A nanobody against a bacterial nucleotidyl transferase domain

The target was a bacterial protein containing a polymerase nucleotidyl transferase domain. The site was a largely hydrophobic surface of helices, with neighbouring strands and loops.

Target sequence: MAAEKTKLIKTIDKFIKETNKRFAIKRVVLFGSFVDGRYKKYSDIDLAVVSDGFKNMNYFDRLVALGTIAWKTKTTEIEALGFTEKEYKKADDMDILGEIKKNGKIIYENTALYRRNKDSAK

Starting nanobody: EVQLVESGGGLVQAGGSLRLFCAASGFTISNYTMAWLRQAPGKRREWVALILASGYPFYADSVKDRFTISRDNAKNTVSLQMNSLKPEDTAIYFCARALLVDDWLWGQGTQVTVSS

Folding the sequences together gives this model.
């Protein structure tokens, strides 16, 4: 049972590491079956990846780019959606990102970017 | 044989409505993200809508609130309800199985023509 949890963490970390090389990640939010306890039936890992690297990409191109990373890293259990920080902040309760933001679990956040934005020392 | 077949295209006046259908055979759509894309004359193919296996839809800004994507897993079909059609919606519409980089599946497309 510890081995399954360890494999899950390693799978997510591998995906995030490769994704971060192409899209500077601000945060990653886990949602779907792993959040609501249904993971045993469908074994997929639903992630929302927040990065301003998606700024000039529509949702479909983001889906393809993230799916390509999952394929190349052999982490195809991961189904990842890409959003910008602006989209994440503007999300309302009537769309999927609003639902993810409300009910999902933040599992990665880049505190270095957060600190740099708040600090005026330079 | 794995296949997607689009239907329901045609000629419609601006402001009108049209419903497109995509029938899948050789696989079940229930576990896949499905999408509609379109290609206007002289333009690159552009994304219109997608629907996750969970049933959550996403739309391009240009069609949001006018188009509705839906799935019927029992009939193994995806549909696109298009309302308030504009001449700029004129294109060949393609159904696609998304998220498989080396295994993209496309249909032949169905023509939608919106006249003013």

Numbering runs sequentially along each chain, without an antibody scheme. Every structure and binding outcome here was predicted by computer, not measured.

At the start, the binder's framework residues Leu37 and Trp47 lay against target Phe60, while its CDR2 and CDR3 loops spread to either side. Each step made substitutions in the incumbent, the best binder so far.

We begin in CDR2, with isoleucine in place of Leu50 and glycine in place of Phe58. The predicted effect was weaker binding. Leu50 had touched target Phe60, and Phe58 had spanned target Tyr59, Leu81, Phe83 and Ile96. The variant had no reliable pose, perhaps because glycine left that greasy patch uncovered.

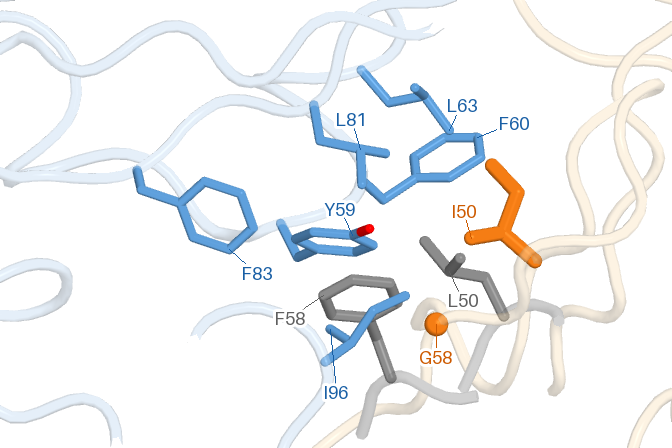
Glycine for Phe58 and isoleucine for Leu50 near target Tyr59, Phe60 and Phe83, with old side chains gray, new ones orange and the target blue. Dashes in these pictures mark polar contacts in a single prediction; the discussion ignores those that don't recur across predictions.

Once aspartate stood in place of Asn31, leucine in place of Tyr56, and serine in place of Val101 and Asp102, the predicted interaction weakened. Asn31, in CDR1, had no steady partner. But Tyr56 in CDR2 had met target Ile96 and Glu99, and in CDR3, Val101 had touched target Thr68 and Asp102 had hydrogen-bonded to target Trp71. No convincing pose remained to apportion blame.

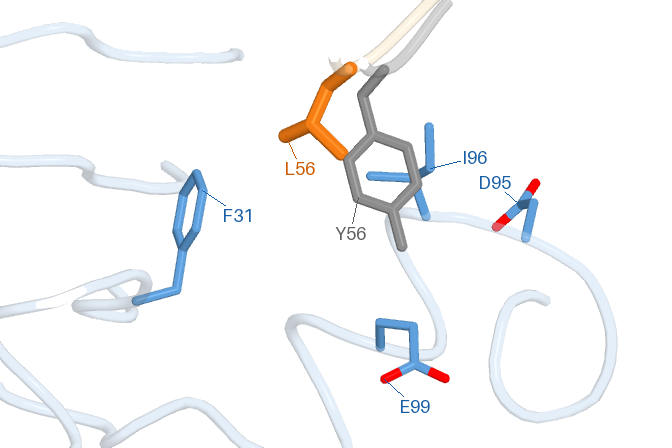
Leucine for Tyr56 near target Asp95, Ile96 and Glu99.

Isoleucine in place of Asn31, asparagine in place of Leu52, tryptophan in place of Tyr56 and glycine in place of Val101 weakened predicted binding. Leu52, in CDR2, had rested on target Leu81, a nonpolar partner that would suit asparagine poorly, though the uncertain pose left that a guess.

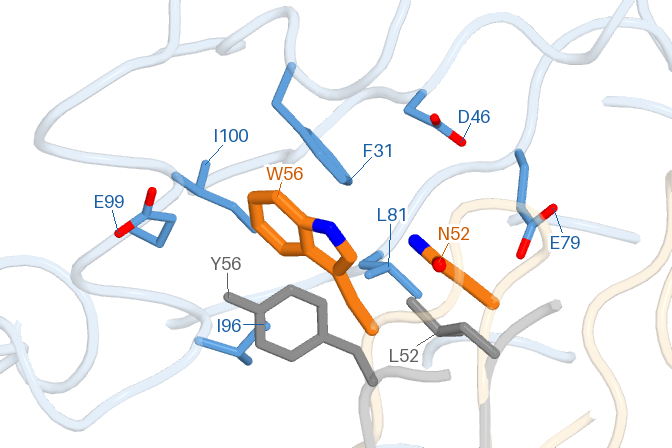
Tryptophan for Tyr56 and asparagine for Leu52 near target Leu81, Ile96 and Glu99.

Next came valine in place of Tyr56, methionine in place of the binder's Tyr59, tyrosine in place of Leu99 and leucine in place of Asp102. Binding was reduced, by prediction. Binder Tyr59, in CDR2, had made no steady contact, while Leu99 in CDR3 had touched target Leu63. The placement was unreliable, but leucine at 102 could not have kept the hydrogen bond to target Trp71.

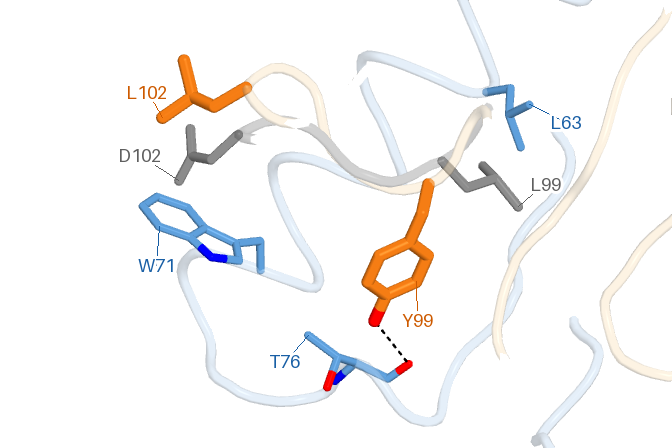
Tyrosine for Leu99 and leucine for Asp102 near target Leu63 and Trp71.

The computed effect of arginine in place of Ser54, in CDR2, and tyrosine in place of Leu100, in CDR3, was positive. Neither old residue had a steady partner. Now Arg54 reached target Gly32, and Tyr100 lay against target Gly67 and Trp71, where a helix glycine plausibly left room for a ring. The pose shifted, and binder Tyr56 gained a hydrogen bond to target Glu99. This became the incumbent, the credit shared between both substitutions.

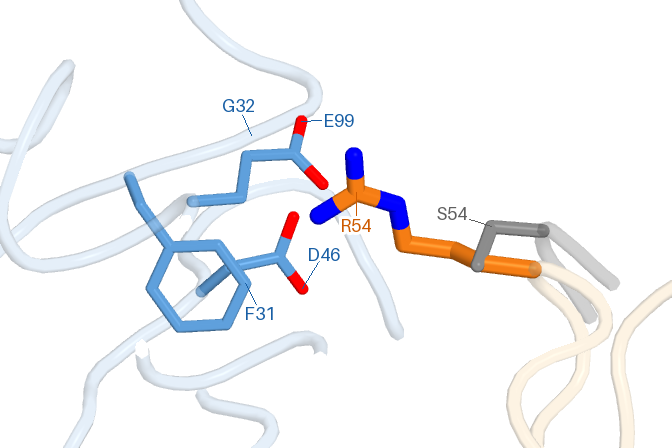
Arginine for Ser54 near target Gly32, Asp46 and Glu99.

The likely effect of serine back in place of Arg54, with proline in place of Val101, was weaker predicted binding. The old side chains had touched target Gly32 and Thr68, respectively, and the variant found no dependable pose. Lost reach or a constrained CDR3 backbone could have been responsible.

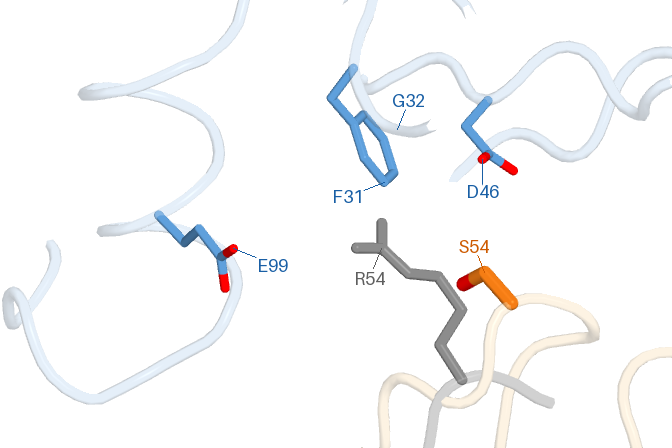
Serine for Arg54 near target Gly32, Asp46 and Glu99.

Once arginine went in place of Leu50 and glutamate in place of Asp102, the modelled interaction weakened greatly. Asp102 no longer had a steady partner in the incumbent, so suspicion fell on bringing a charge against target Phe60, Leu50's hydrophobic neighbour. No trustworthy pose was available to check this.

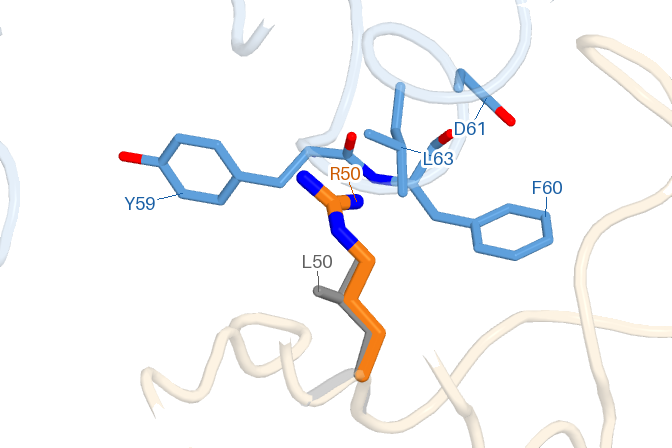
Arginine for Leu50, laid onto the earlier pose, near target Tyr59, Phe60 and Leu63.

Valine in place of Tyr100 and threonine in place of Val101 left predicted binding about unchanged. Val100 only grazed target Trp71, but Thr101 met that ring where Val101 had met target Thr68. One neighbour may have compensated for the other. The incumbent stayed.

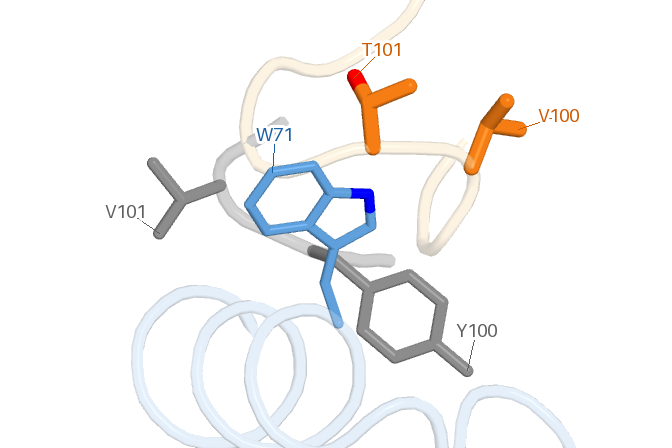
Valine for Tyr100 and threonine for Val101 near target Trp71, with the old binder laid onto the new pose.

After aspartate in place of Phe58 and phenylalanine in place of Tyr100, predicted binding was sharply reduced, and no clear pose emerged. Position 100 lost only a hydroxyl. Position 58 traded a ring against target Tyr59, Phe83 and Ile96 for a charge that would be costly to bury, the likelier cause.

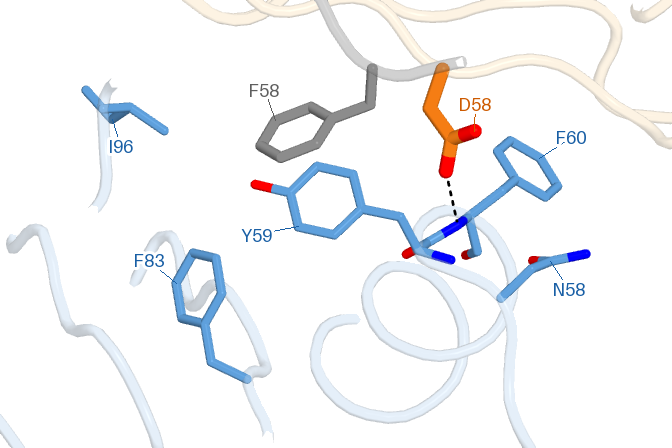
Aspartate for Phe58 near target Tyr59, Phe83 and Ile96.

The computed effect of glycine in place of Asn31, isoleucine in place of Leu50, phenylalanine in place of Tyr56 and valine in place of Phe58 was strongly negative. Asn31 had merely brushed target Lys40. The pose was unresolved, but phenylalanine lacked the hydroxyl for target Glu99, and valine offered the hydrophobic patch much less surface.

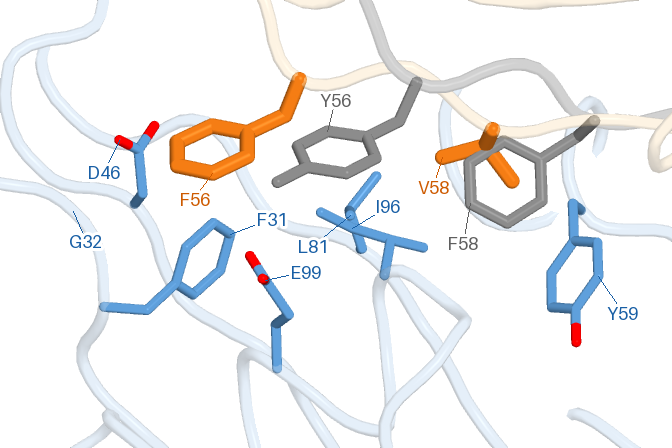
Valine for Phe58 and phenylalanine for Tyr56 near target Tyr59, Ile96 and Glu99.

With methionine in place of Tyr56 and isoleucine in place of Ala98, binding was predicted to get weaker. Ile98, in CDR3, made firmer contact with target Phe60 than alanine had. Met56 kept target Ile96 and added target Phe31, but gave up the hydrogen bond to target Glu99, which the extra packing apparently did not repay.

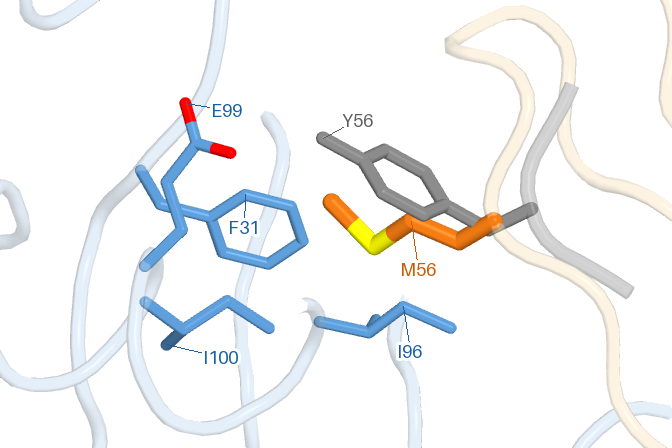
Methionine for Tyr56 near target Phe31, Ile96 and Glu99.

Once the binder had valine in place of Ala35, aspartate in place of Phe58, phenylalanine in place of Ala98 and asparagine in place of Tyr100, the predicted interaction weakened greatly. Ala35, in CDR1, and Ala98 had both bordered target Phe60, so larger residues may have crowded it. The rings at 58 and 100 were also gone, and no credible pose survived.

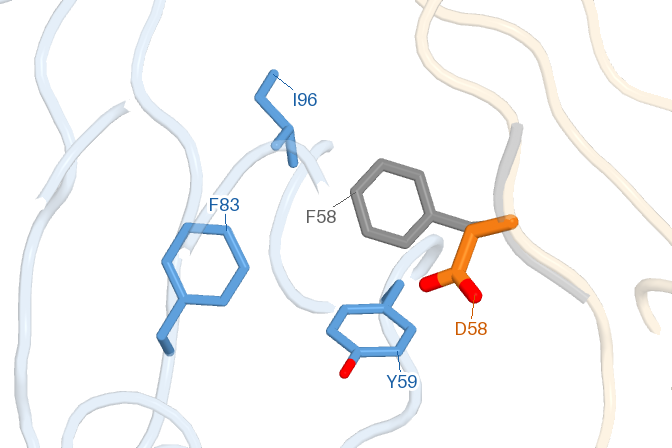
Aspartate for Phe58, laid onto the earlier pose, near target Tyr59, Phe83 and Ile96.

Threonine in place of Pro57, valine in place of Ala98 and Leu99, and alanine in place of Val101 strengthened predicted binding. Position 57, in CDR2, had no steady partner before or after. Val98 grazed target Leu63 as well as Phe60, Val99 lost a faint contact with target Val64, and position 101 moved from target Thr68 to Trp71. These small changes did not clearly explain the gain. All four substitutions passed into the new incumbent.

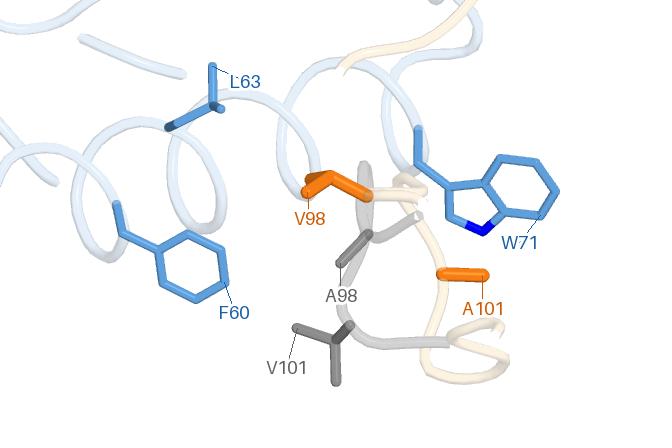
Alanine for Val101 and valine for Ala98 near target Phe60, Leu63 and Trp71, with the old binder laid onto the new pose.

After lysine in place of Tyr56 and serine in place of Ala101, modelled binding was much reduced. Ser101 still met target Trp71, and Lys56 still met target Ile96. Yet despite its opposite charge, lysine did not replace the bond to target Glu99, and binder Phe58 lost target Phe83. The tyrosine may have helped seat its neighbour too.

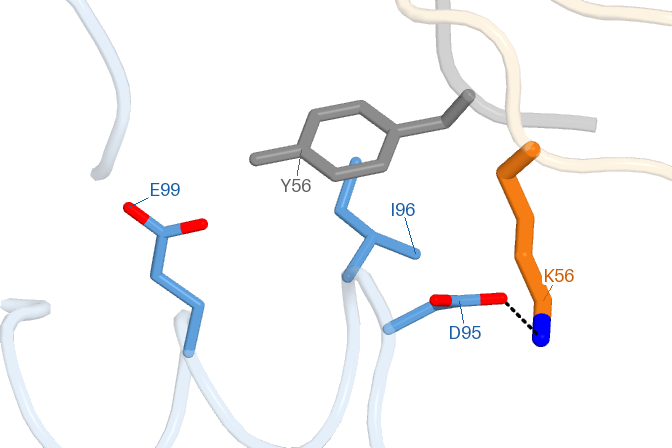
Lysine for Tyr56 near target Asp95, Ile96 and Glu99.

The predicted effect of isoleucine in place of Leu50 and leucine in place of Tyr100 was strongly negative. Position 50 switched from target Phe60 to Leu63, and position 100 from target Gly67 to Trp71. Binder Arg54 gained packing against target Asp46, but binder Thr33, Trp47 and Ala101 lost target Leu63, Asn58 and Trp71, respectively. Since valine had been tolerated at 100, albeit with another change, isoleucine's branching near the backbone was a plausible culprit.

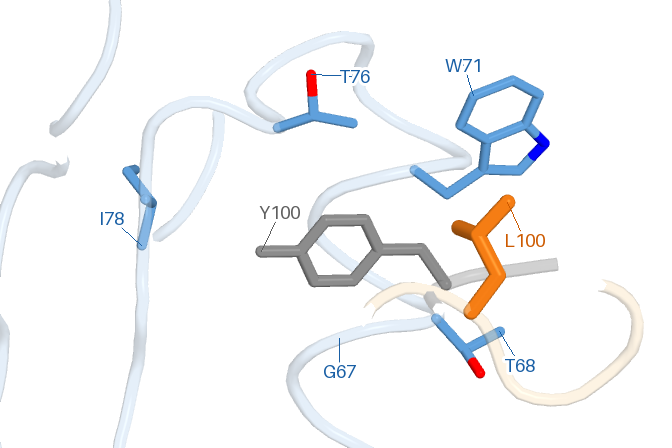
Leucine for Tyr100 near target Gly67, Thr68 and Trp71.

The effect of glutamate in place of Asn31, asparagine in place of Arg54, phenylalanine in place of Ala101 and tyrosine in place of Trp104 was predicted to be weaker binding. In CDR3, position 101 kept target Trp71, and 104 kept target Phe60 and Val64. Position 31 lost a light touch on target Tyr42. Probably more important, Arg54 had formed a salt bridge with target Asp46, which short, neutral asparagine could not.

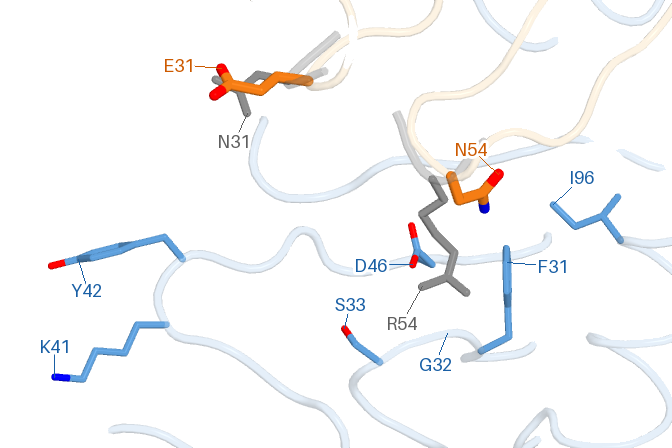
Asparagine for Arg54 and glutamate for Asn31 near target Tyr42 and Asp46.

Once proline stood in place of Asp102 and isoleucine in place of Trp104, the predicted interaction strengthened. Pro102 rested on target Trp71, where aspartate had no steady contact, while binder Ala101 lost that ring. Ile104 only skimmed target Phe60 and Val64, which tryptophan had covered. Proline packs well on aromatic rings and may have stiffened the loop, though neither substitution was tested alone. Both were kept.

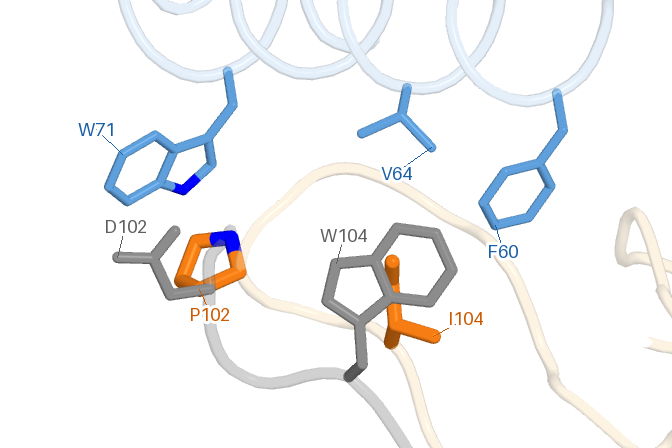
Isoleucine for Trp104 and proline for Asp102 near target Phe60, Val64 and Trp71.

That design was the best overall, with a confidently modelled interface and far better predicted binding than the start. It carried Arg54, Thr57, Val98, Val99, Tyr100, Ala101, Pro102 and Ile104.

Final nanobody: EVQLVESGGGLVQAGGSLRLFCAASGFTISNYTMAWLRQAPGKRREWVALILARGYTFYADSVKDRFTISRDNAKNTVSLQMNSLKPEDTAIYFCARVVYAPDILWGQGTQVTVSS

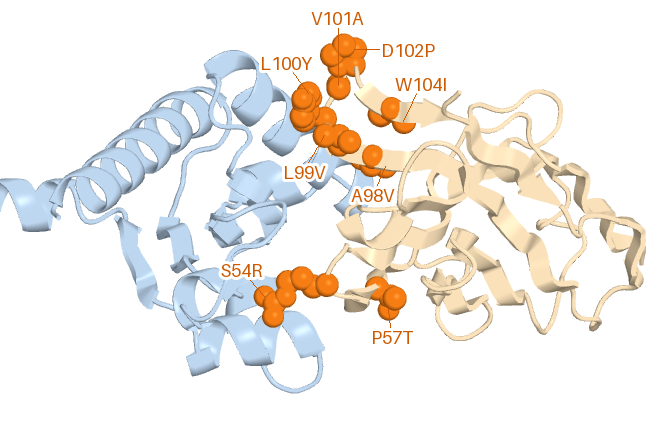
The final complex, target pale blue and binder pale orange, with side chains that differ from the start as orange spheres.

So what did this target want? The predictions favored a nonpolar cradle for target Phe60, made by binder Ala35, Leu37, Trp47, Leu50 and Val98. In CDR2 they favored leucine at 52 against target Leu81, phenylalanine at 58 against target Tyr59, Phe83, Met94 and Ile96, and tyrosine at 56, whose ring met target Ile96 while its hydroxyl bonded to target Glu99. A long, positive arginine at 54 suited the nearby acids, pairing with target Glu99 in the final model. In CDR3 they favored nonpolar surface against target Gly67, Thr68 and Trp71, supplied by Tyr100, Ala101 and Pro102, with some latitude in which residue provided it.

They disfavored charge at 50 or 58, isoleucine at 50, a smaller side chain at 58, and every replacement tried for Tyr56. Because substitutions always came in groups, each of these preferences remains an inference.